The target is an HIT domain-containing protein from Chloroflexota.

Target sequence: MRWMASYFFRFARSWLGSVLVGWLFSRFSFAIPVKRILETDTLMAFYHPQPSYPLHVLLVPKRKYKTVTDIANEDTELMKDIFGAVKKLVEMYELEKSSYRLITNGGNAQDVPQLHFHLIGEEYE

Starting minibinder sequence: DEEEEEEELELLIIMAIIAIIFAILRPIYAEIRERRRRRREAFEGDAGESEADREDEAILKMIRKMMLGLTIAYQLIPDELRRRQ

Binding was never measured, and every structure and outcome described here came from computational prediction.

## Candidate 1: F22K

F22K likely made the binder looser than the parent sequence, here the starting design. F22, in the binder's first helix, had rested against target loop residues A31, I32, P33 and P49; lysine reached only I32. The binder's Y74 also lost target V34, and its Q75 lost a hydrogen bond to the P33 backbone. This nonpolar patch probably suited a broad ring better than a charged chain.

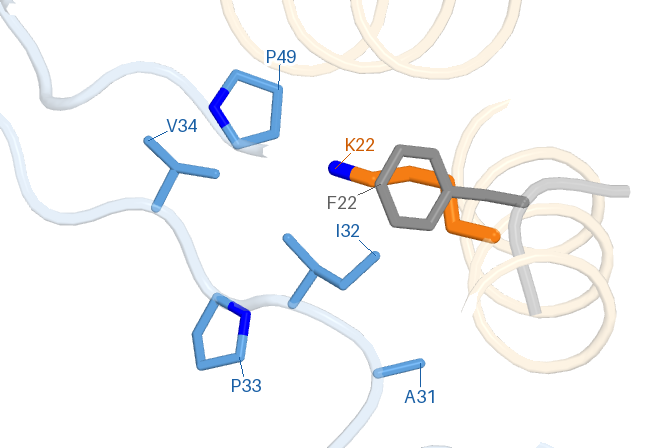
F22K beside target A31, I32, P33, V34 and P49, with the old side chain gray, the new one orange and target residues blue. Here and below, any dashes link polar atoms that lie close in one sampled model; the text counts only contacts that most of the models share.

## Candidate 2: E2K, E6Q, M15W, Y74R

This variant's affinity was estimated to be far lower than the parent's, and no reliable bound structure emerged. Binder E2 and E6 had made no steady contact, whereas M15 had touched target F25, and Y74, in the second helix, had covered target I32 and V34. Added bulk or charge at these hydrophobic sites may have been responsible, but no substitution was isolated.

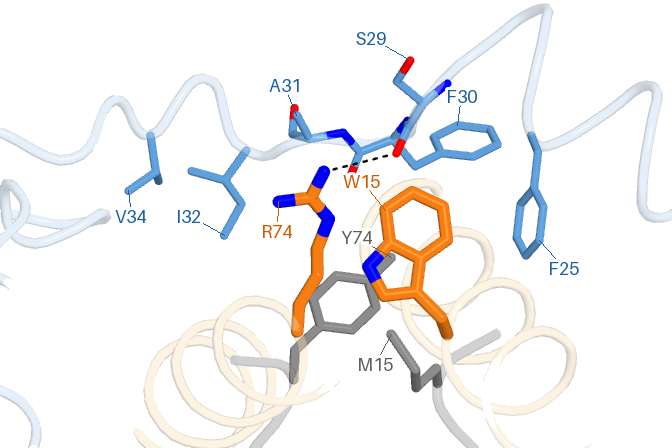
Y74R and M15W near target F25, I32 and V34.

## Candidate 3: E5L, Q75E

With E5L and Q75E, predicted binding paralleled the parent's. Binder position 5 had no steady contact either way. E75 formed a salt bridge with target R36 and reached V34 while retaining M44 and F46. It gave up the hydrogen bond to the P33 backbone, which a carboxylate cannot donate, and binder Y74 lost V34. The gains and losses may have cancelled.

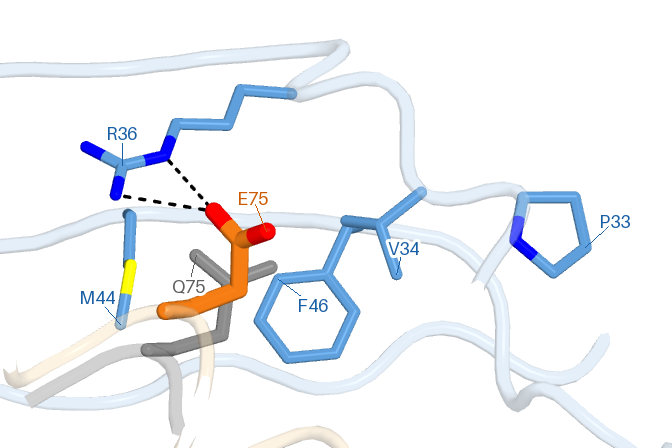
Q75E among target P33, V34, R36, M44 and F46.

## Candidate 4: T71Y

For T71Y, the prediction was no change in binding. Threonine, in the binder's second helix, had contacted target F46 and P49. Tyrosine added I32, P33 and a hydrogen bond to the P33 backbone, but binder Q75 lost its own bond to that backbone. The ring apparently fitted without adding much.

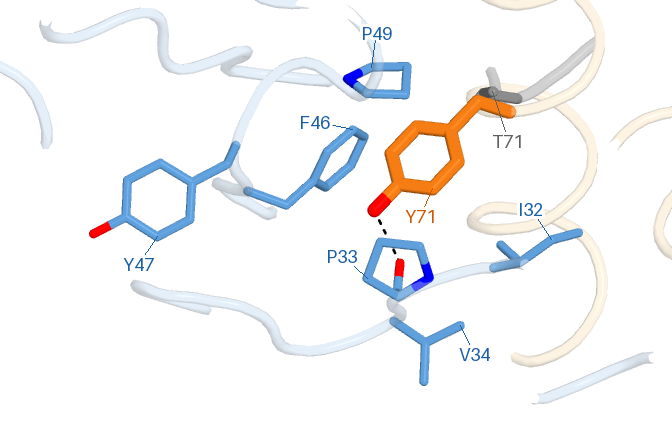
T71Y among target I32, P33, F46 and P49.

## Candidate 5: L12K, A16T

Per the model, L12K with A16T probably enhanced recognition of the target. Binder position 12 shifted from grazing target F25 to grazing S18 and V21. A16 had touched only F25; threonine added L24 and a hydrogen bond to the V21 backbone. Its methyl and hydroxyl groups plausibly suited this target helix, although neither substitution was tried alone. Both entered the parent sequence.

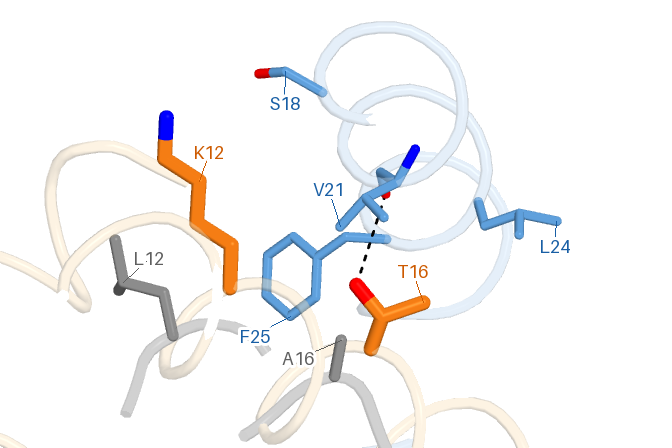
A16T and L12K beside target S18, V21, L24 and F25.

## Candidate 6: A23L, Y29F, Q75V, P78L

These substitutions likely made the binder tighter than its parent. Binder L23 extended alanine's contact with target F28 to A31. V75 gave up glutamine's hydrogen bonds to target R36 and nestled against V34, M44 and F46. Binder F29 only brushed target Q50, as L78 did R36, and binder Y74 gained a hydrogen bond to the target's S29 backbone. Better hydrophobic coverage may explain the gain, which belonged to the set. All four were carried forward.

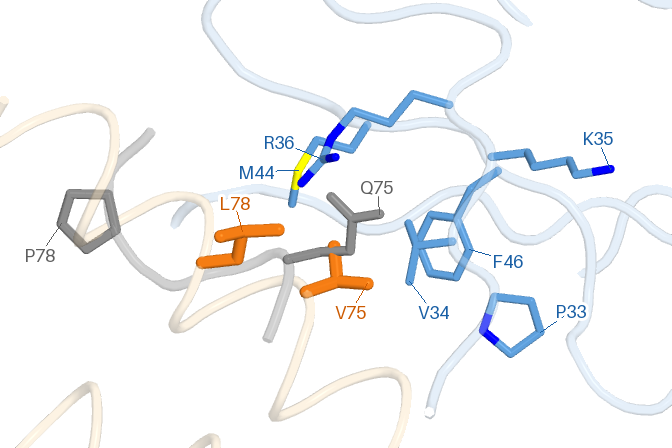
Q75V and P78L near target V34, R36, M44 and F46.

## Candidate 7: E6A, K12R, M15E, A19F

The variant's estimated affinity was lower than the parent's. Binder position 6 lost its salt bridge with target R13, and positions 12 and 15 lost touch with F25. Binder F19 met target A31 and I32 instead of F28, which binder I20 also left. Charge at 15 or bulk at 19 may have unsettled the first helix.

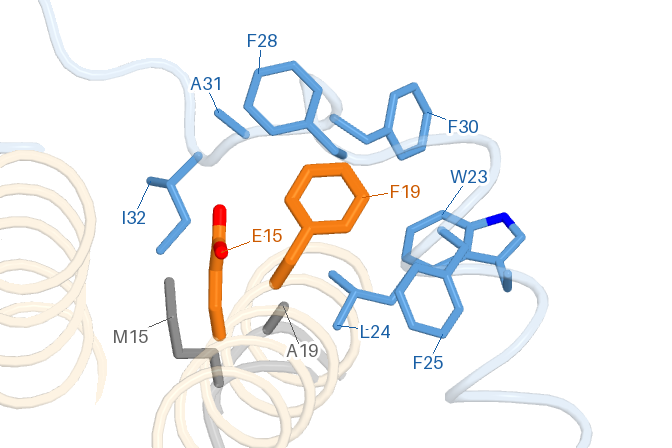
A19F and M15E near target F25, F28, A31 and I32.

## Candidate 8: I13P

I13P was predicted to underperform the parent in binding. Proline kept isoleucine's contact with target V21, but binder L9 lost that residue. Lacking a backbone NH, proline probably distorted the binder's first helix.

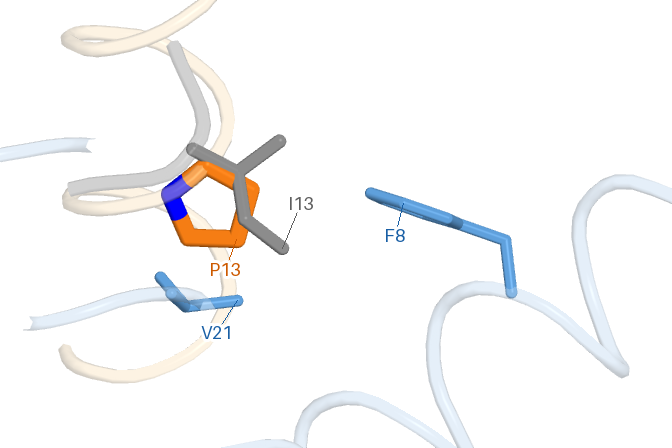
I13P near target F8 and V21.

## Candidate 9: I13W

With I13W, computed binding stayed level. Where isoleucine had met only target V21, tryptophan also spread over F8, A12, G17, L20 and L24 and hydrogen-bonded to the A12 backbone. The contacts did not explain why this brought no gain.

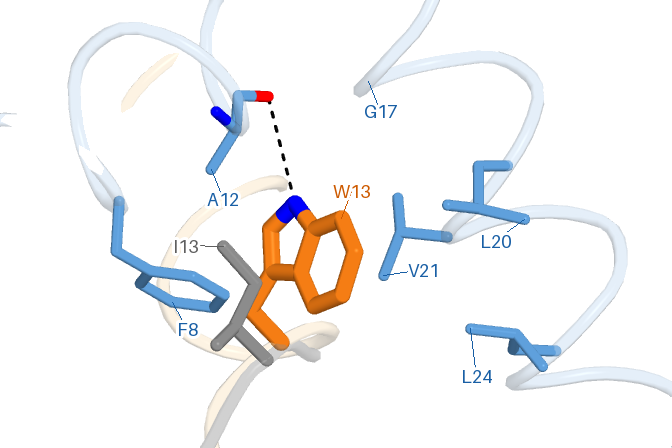
I13W among target F8, A12, G17, L20, V21 and L24.

## Candidate 10: E10M, M15G, T71Q, D79P

The model suggested that this set impaired recognition. Binder M10 reached target F9, and Q71 hydrogen-bonded to the target's P33 and Y47 backbones. However, binder G15 scarcely met target F25, and P79 lost aspartate's salt bridge with target K62. Glycine and proline both tend to destabilize helices, which may have outweighed the new contacts.

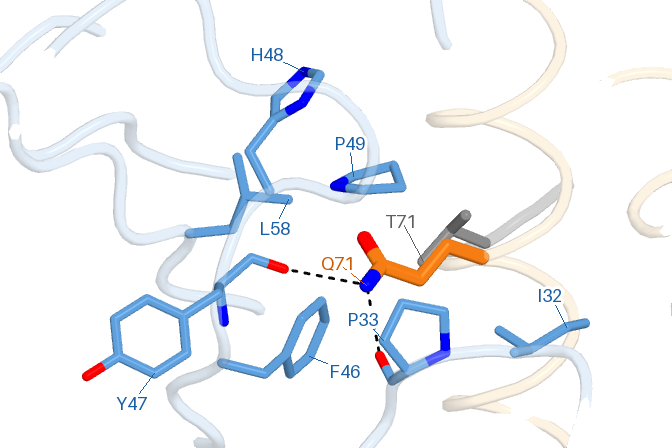
T71Q among target I32, P33, F46, Y47 and P49.

## Candidate 11: R64S

R64S likely left the binder neither tighter nor looser. Arginine, in the second helix, had hydrogen-bonded to target S52, while serine made no lasting contact. That bond seemed dispensable.

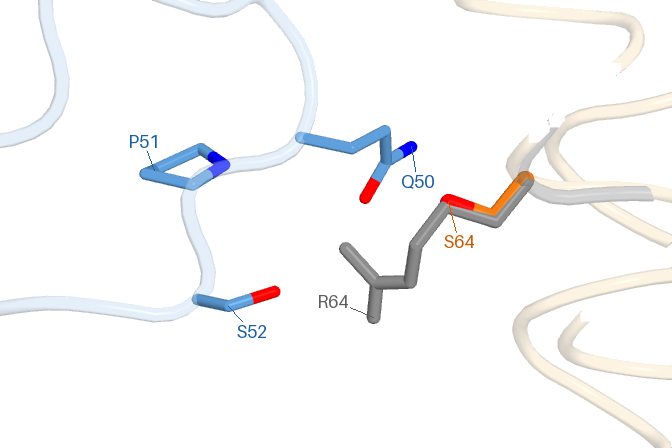
R64S near target Q50, P51 and S52.

## Candidate 12: T71K, I72Y, V75S, D79N

Affinity for this variant was estimated to fall far below the parent's, and the model could not place it with confidence. In the parent, binder T71 had contacted target I32 and P49; I72 had met V60, Q114 and H116; V75 had covered V34, M44 and F46; and D79 had paired with K62. Altering packing and charge along this whole face of the second helix was probably too disruptive.

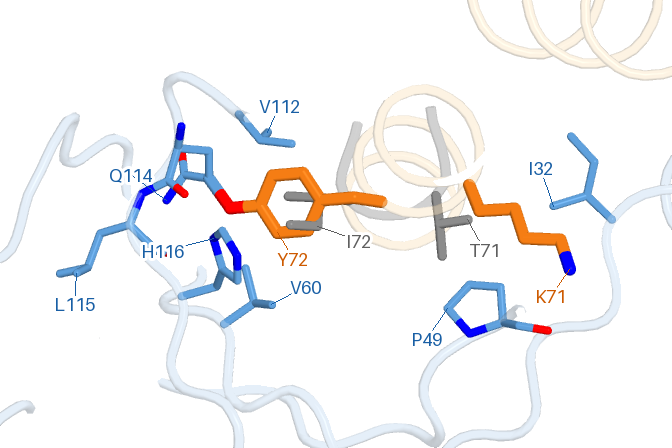
I72Y and T71K near target I32, P49, V60, Q114 and H116.

## Candidate 13: D79E

The modelled binding of D79E matched the parent's. Glutamate preserved the contacts with target M44 and K62 and added a salt bridge with R36, while remaining near the like-charged E39. Either acid appeared to suit this mixed-charge site.

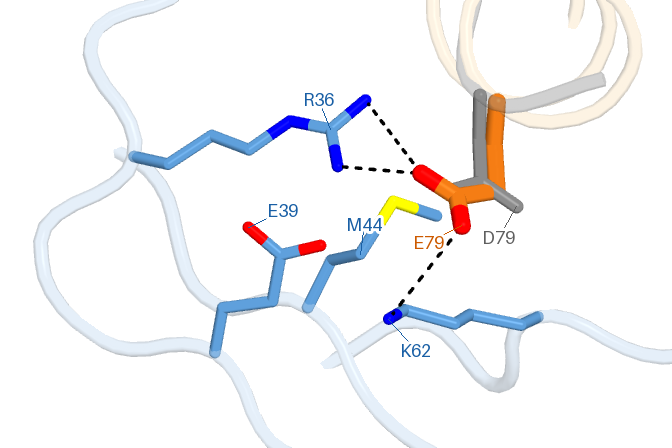
D79E among target R36, E39, M44 and K62.

## Candidate 14: F22V, D79Y

For F22V with D79Y, the forecast was weaker binding. Binder V22 retained target I32 but no longer reached P49, much like the earlier lysine. Binder Y79 lay against target M44 and K62 without a salt bridge. Either loss could have contributed.

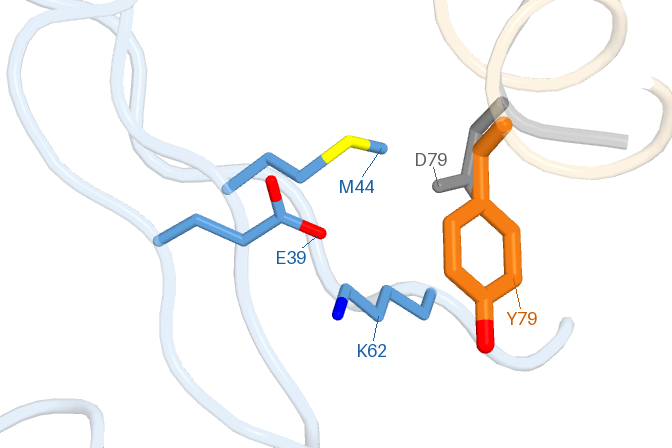
D79Y beside target E39, M44 and K62.

## Candidate 15: I18L

According to the model, I18L probably left recognition intact. Both isomers, in the binder's first helix, only skimmed target I32, so their shapes presumably mattered little.

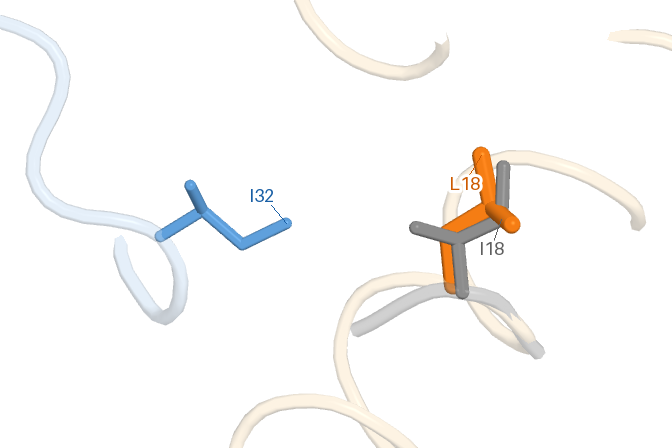
I18L near target I32.

## Candidate 16: M67Y, D79T

M67Y with D79T likely loosened binding relative to the parent. Binder Y67 met target Q50, as methionine had. Binder T79 still touched target M44 and K62 but could not form the salt bridge, and binder T71 lost target I32. The missing charge was a plausible cause, though it was not tested alone.

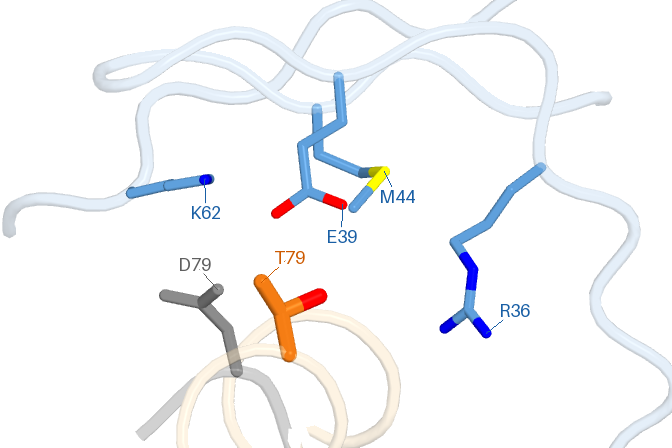
D79T near target R36, E39, M44 and K62.

## Candidate 17: R64Y, G69F

This pair's affinity was estimated to be close to the parent's. Binder Y64 exchanged a hydrogen bond to target S52 for one to H48 and leaned on Q50. Binder F69 covered target V112 and P113, where glycine had hardly reached V112. These loops seemed to accommodate the rings without rewarding them.

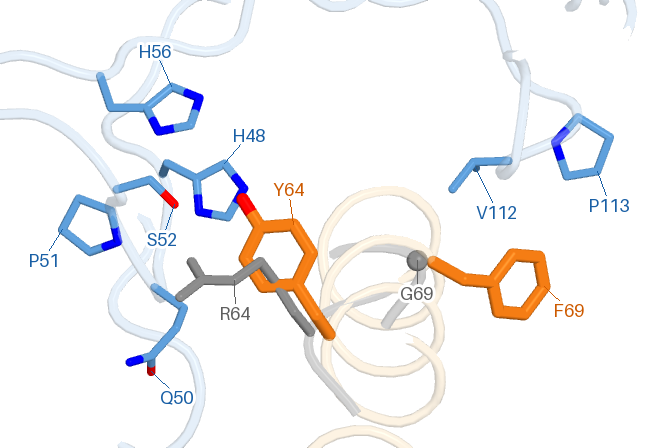
R64Y and G69F near target H48, Q50, S52, V112 and P113.

## Candidate 18: E6M, F22Q, L76V, D79E

In predicted binding, this variant trailed the parent. Binder M6 touched target R13 without the former salt bridge, Q22 lost target P49, and the shorter V76 kept target Q114 but lost V60 and K62. Binder E79 again bridged target R36 and K62. Since D79E alone had been neutral, the other substitutions were the likelier causes.

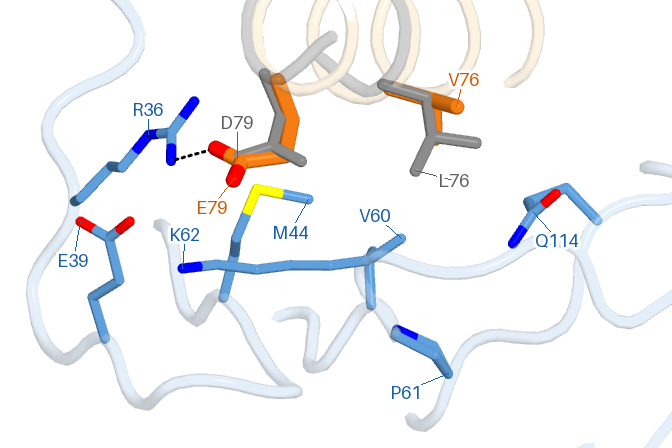
D79E and L76V near target R36, V60, K62 and Q114.

## Candidate 19: L68E

For L68E, the prediction was stronger binding. Leucine, in the binder's second helix, had lain against target H48, L58 and V112. Glutamate hydrogen-bonded to H48 and H116, while binder I72 picked up target L58 and binder T71 picked up F46. The histidines probably preferred a hydrogen-bond acceptor, and the neighbors may have made up the lost packing. L68E was retained.

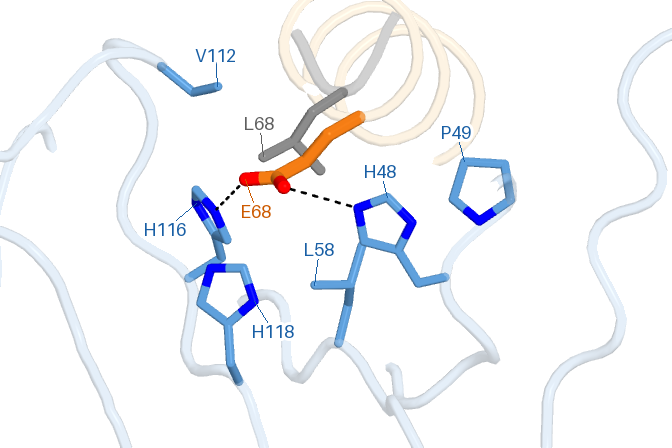
L68E among target H48, L58, V112, H116 and H118.

## The resulting design

The best design carried L12K, A16T, A23L, Y29F, Q75V, P78L and L68E. It was predicted to bind far better than the starting design, with a confidently modelled interface.

Final sequence: DEEEEEEELELKIIMTIIAIIFLILRPIFAEIRERRRRRREAFEGDAGESEADREDEAILKMIRKMMEGLTIAYVLILDELRRRQ

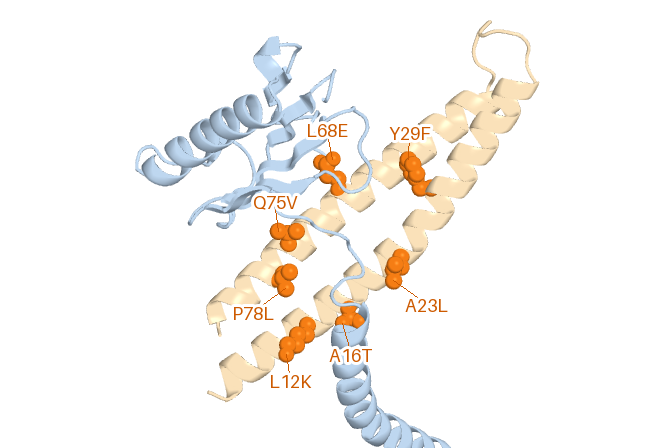
The final complex, with the target pale blue, the binder pale orange and side chains that differ from the start as orange spheres.

## What the target wants

On the binder's first helix, the predictions favored phenylalanine at 22, against target I32 and P49; every variant that replaced it fared worse. M15, T16, a small residue at 19 and L23 covered target L24, F25 and F28, although these preferences rested on combined substitutions.

On the second helix, the predictions favored glutamate at 68, facing target H48 and H116, the only gain traced to a single substitution. The best design surrounded it with uncharged packing residues: T71 and Y74 at target I32, I72 and L76 at V60 and Q114, and V75 at V34, M44 and F46. Either acid served at binder position 79, opposite target K62. Every variant without one fared worse, though each had other changes too.

The predictions argued against proline within the helices, charge at binder position 22, and changing the second helix's packing face all at once. Larger aromatic residues at binder positions 13, 64, 69 and 71 were tolerated, but their extra contacts brought no predicted gain in affinity.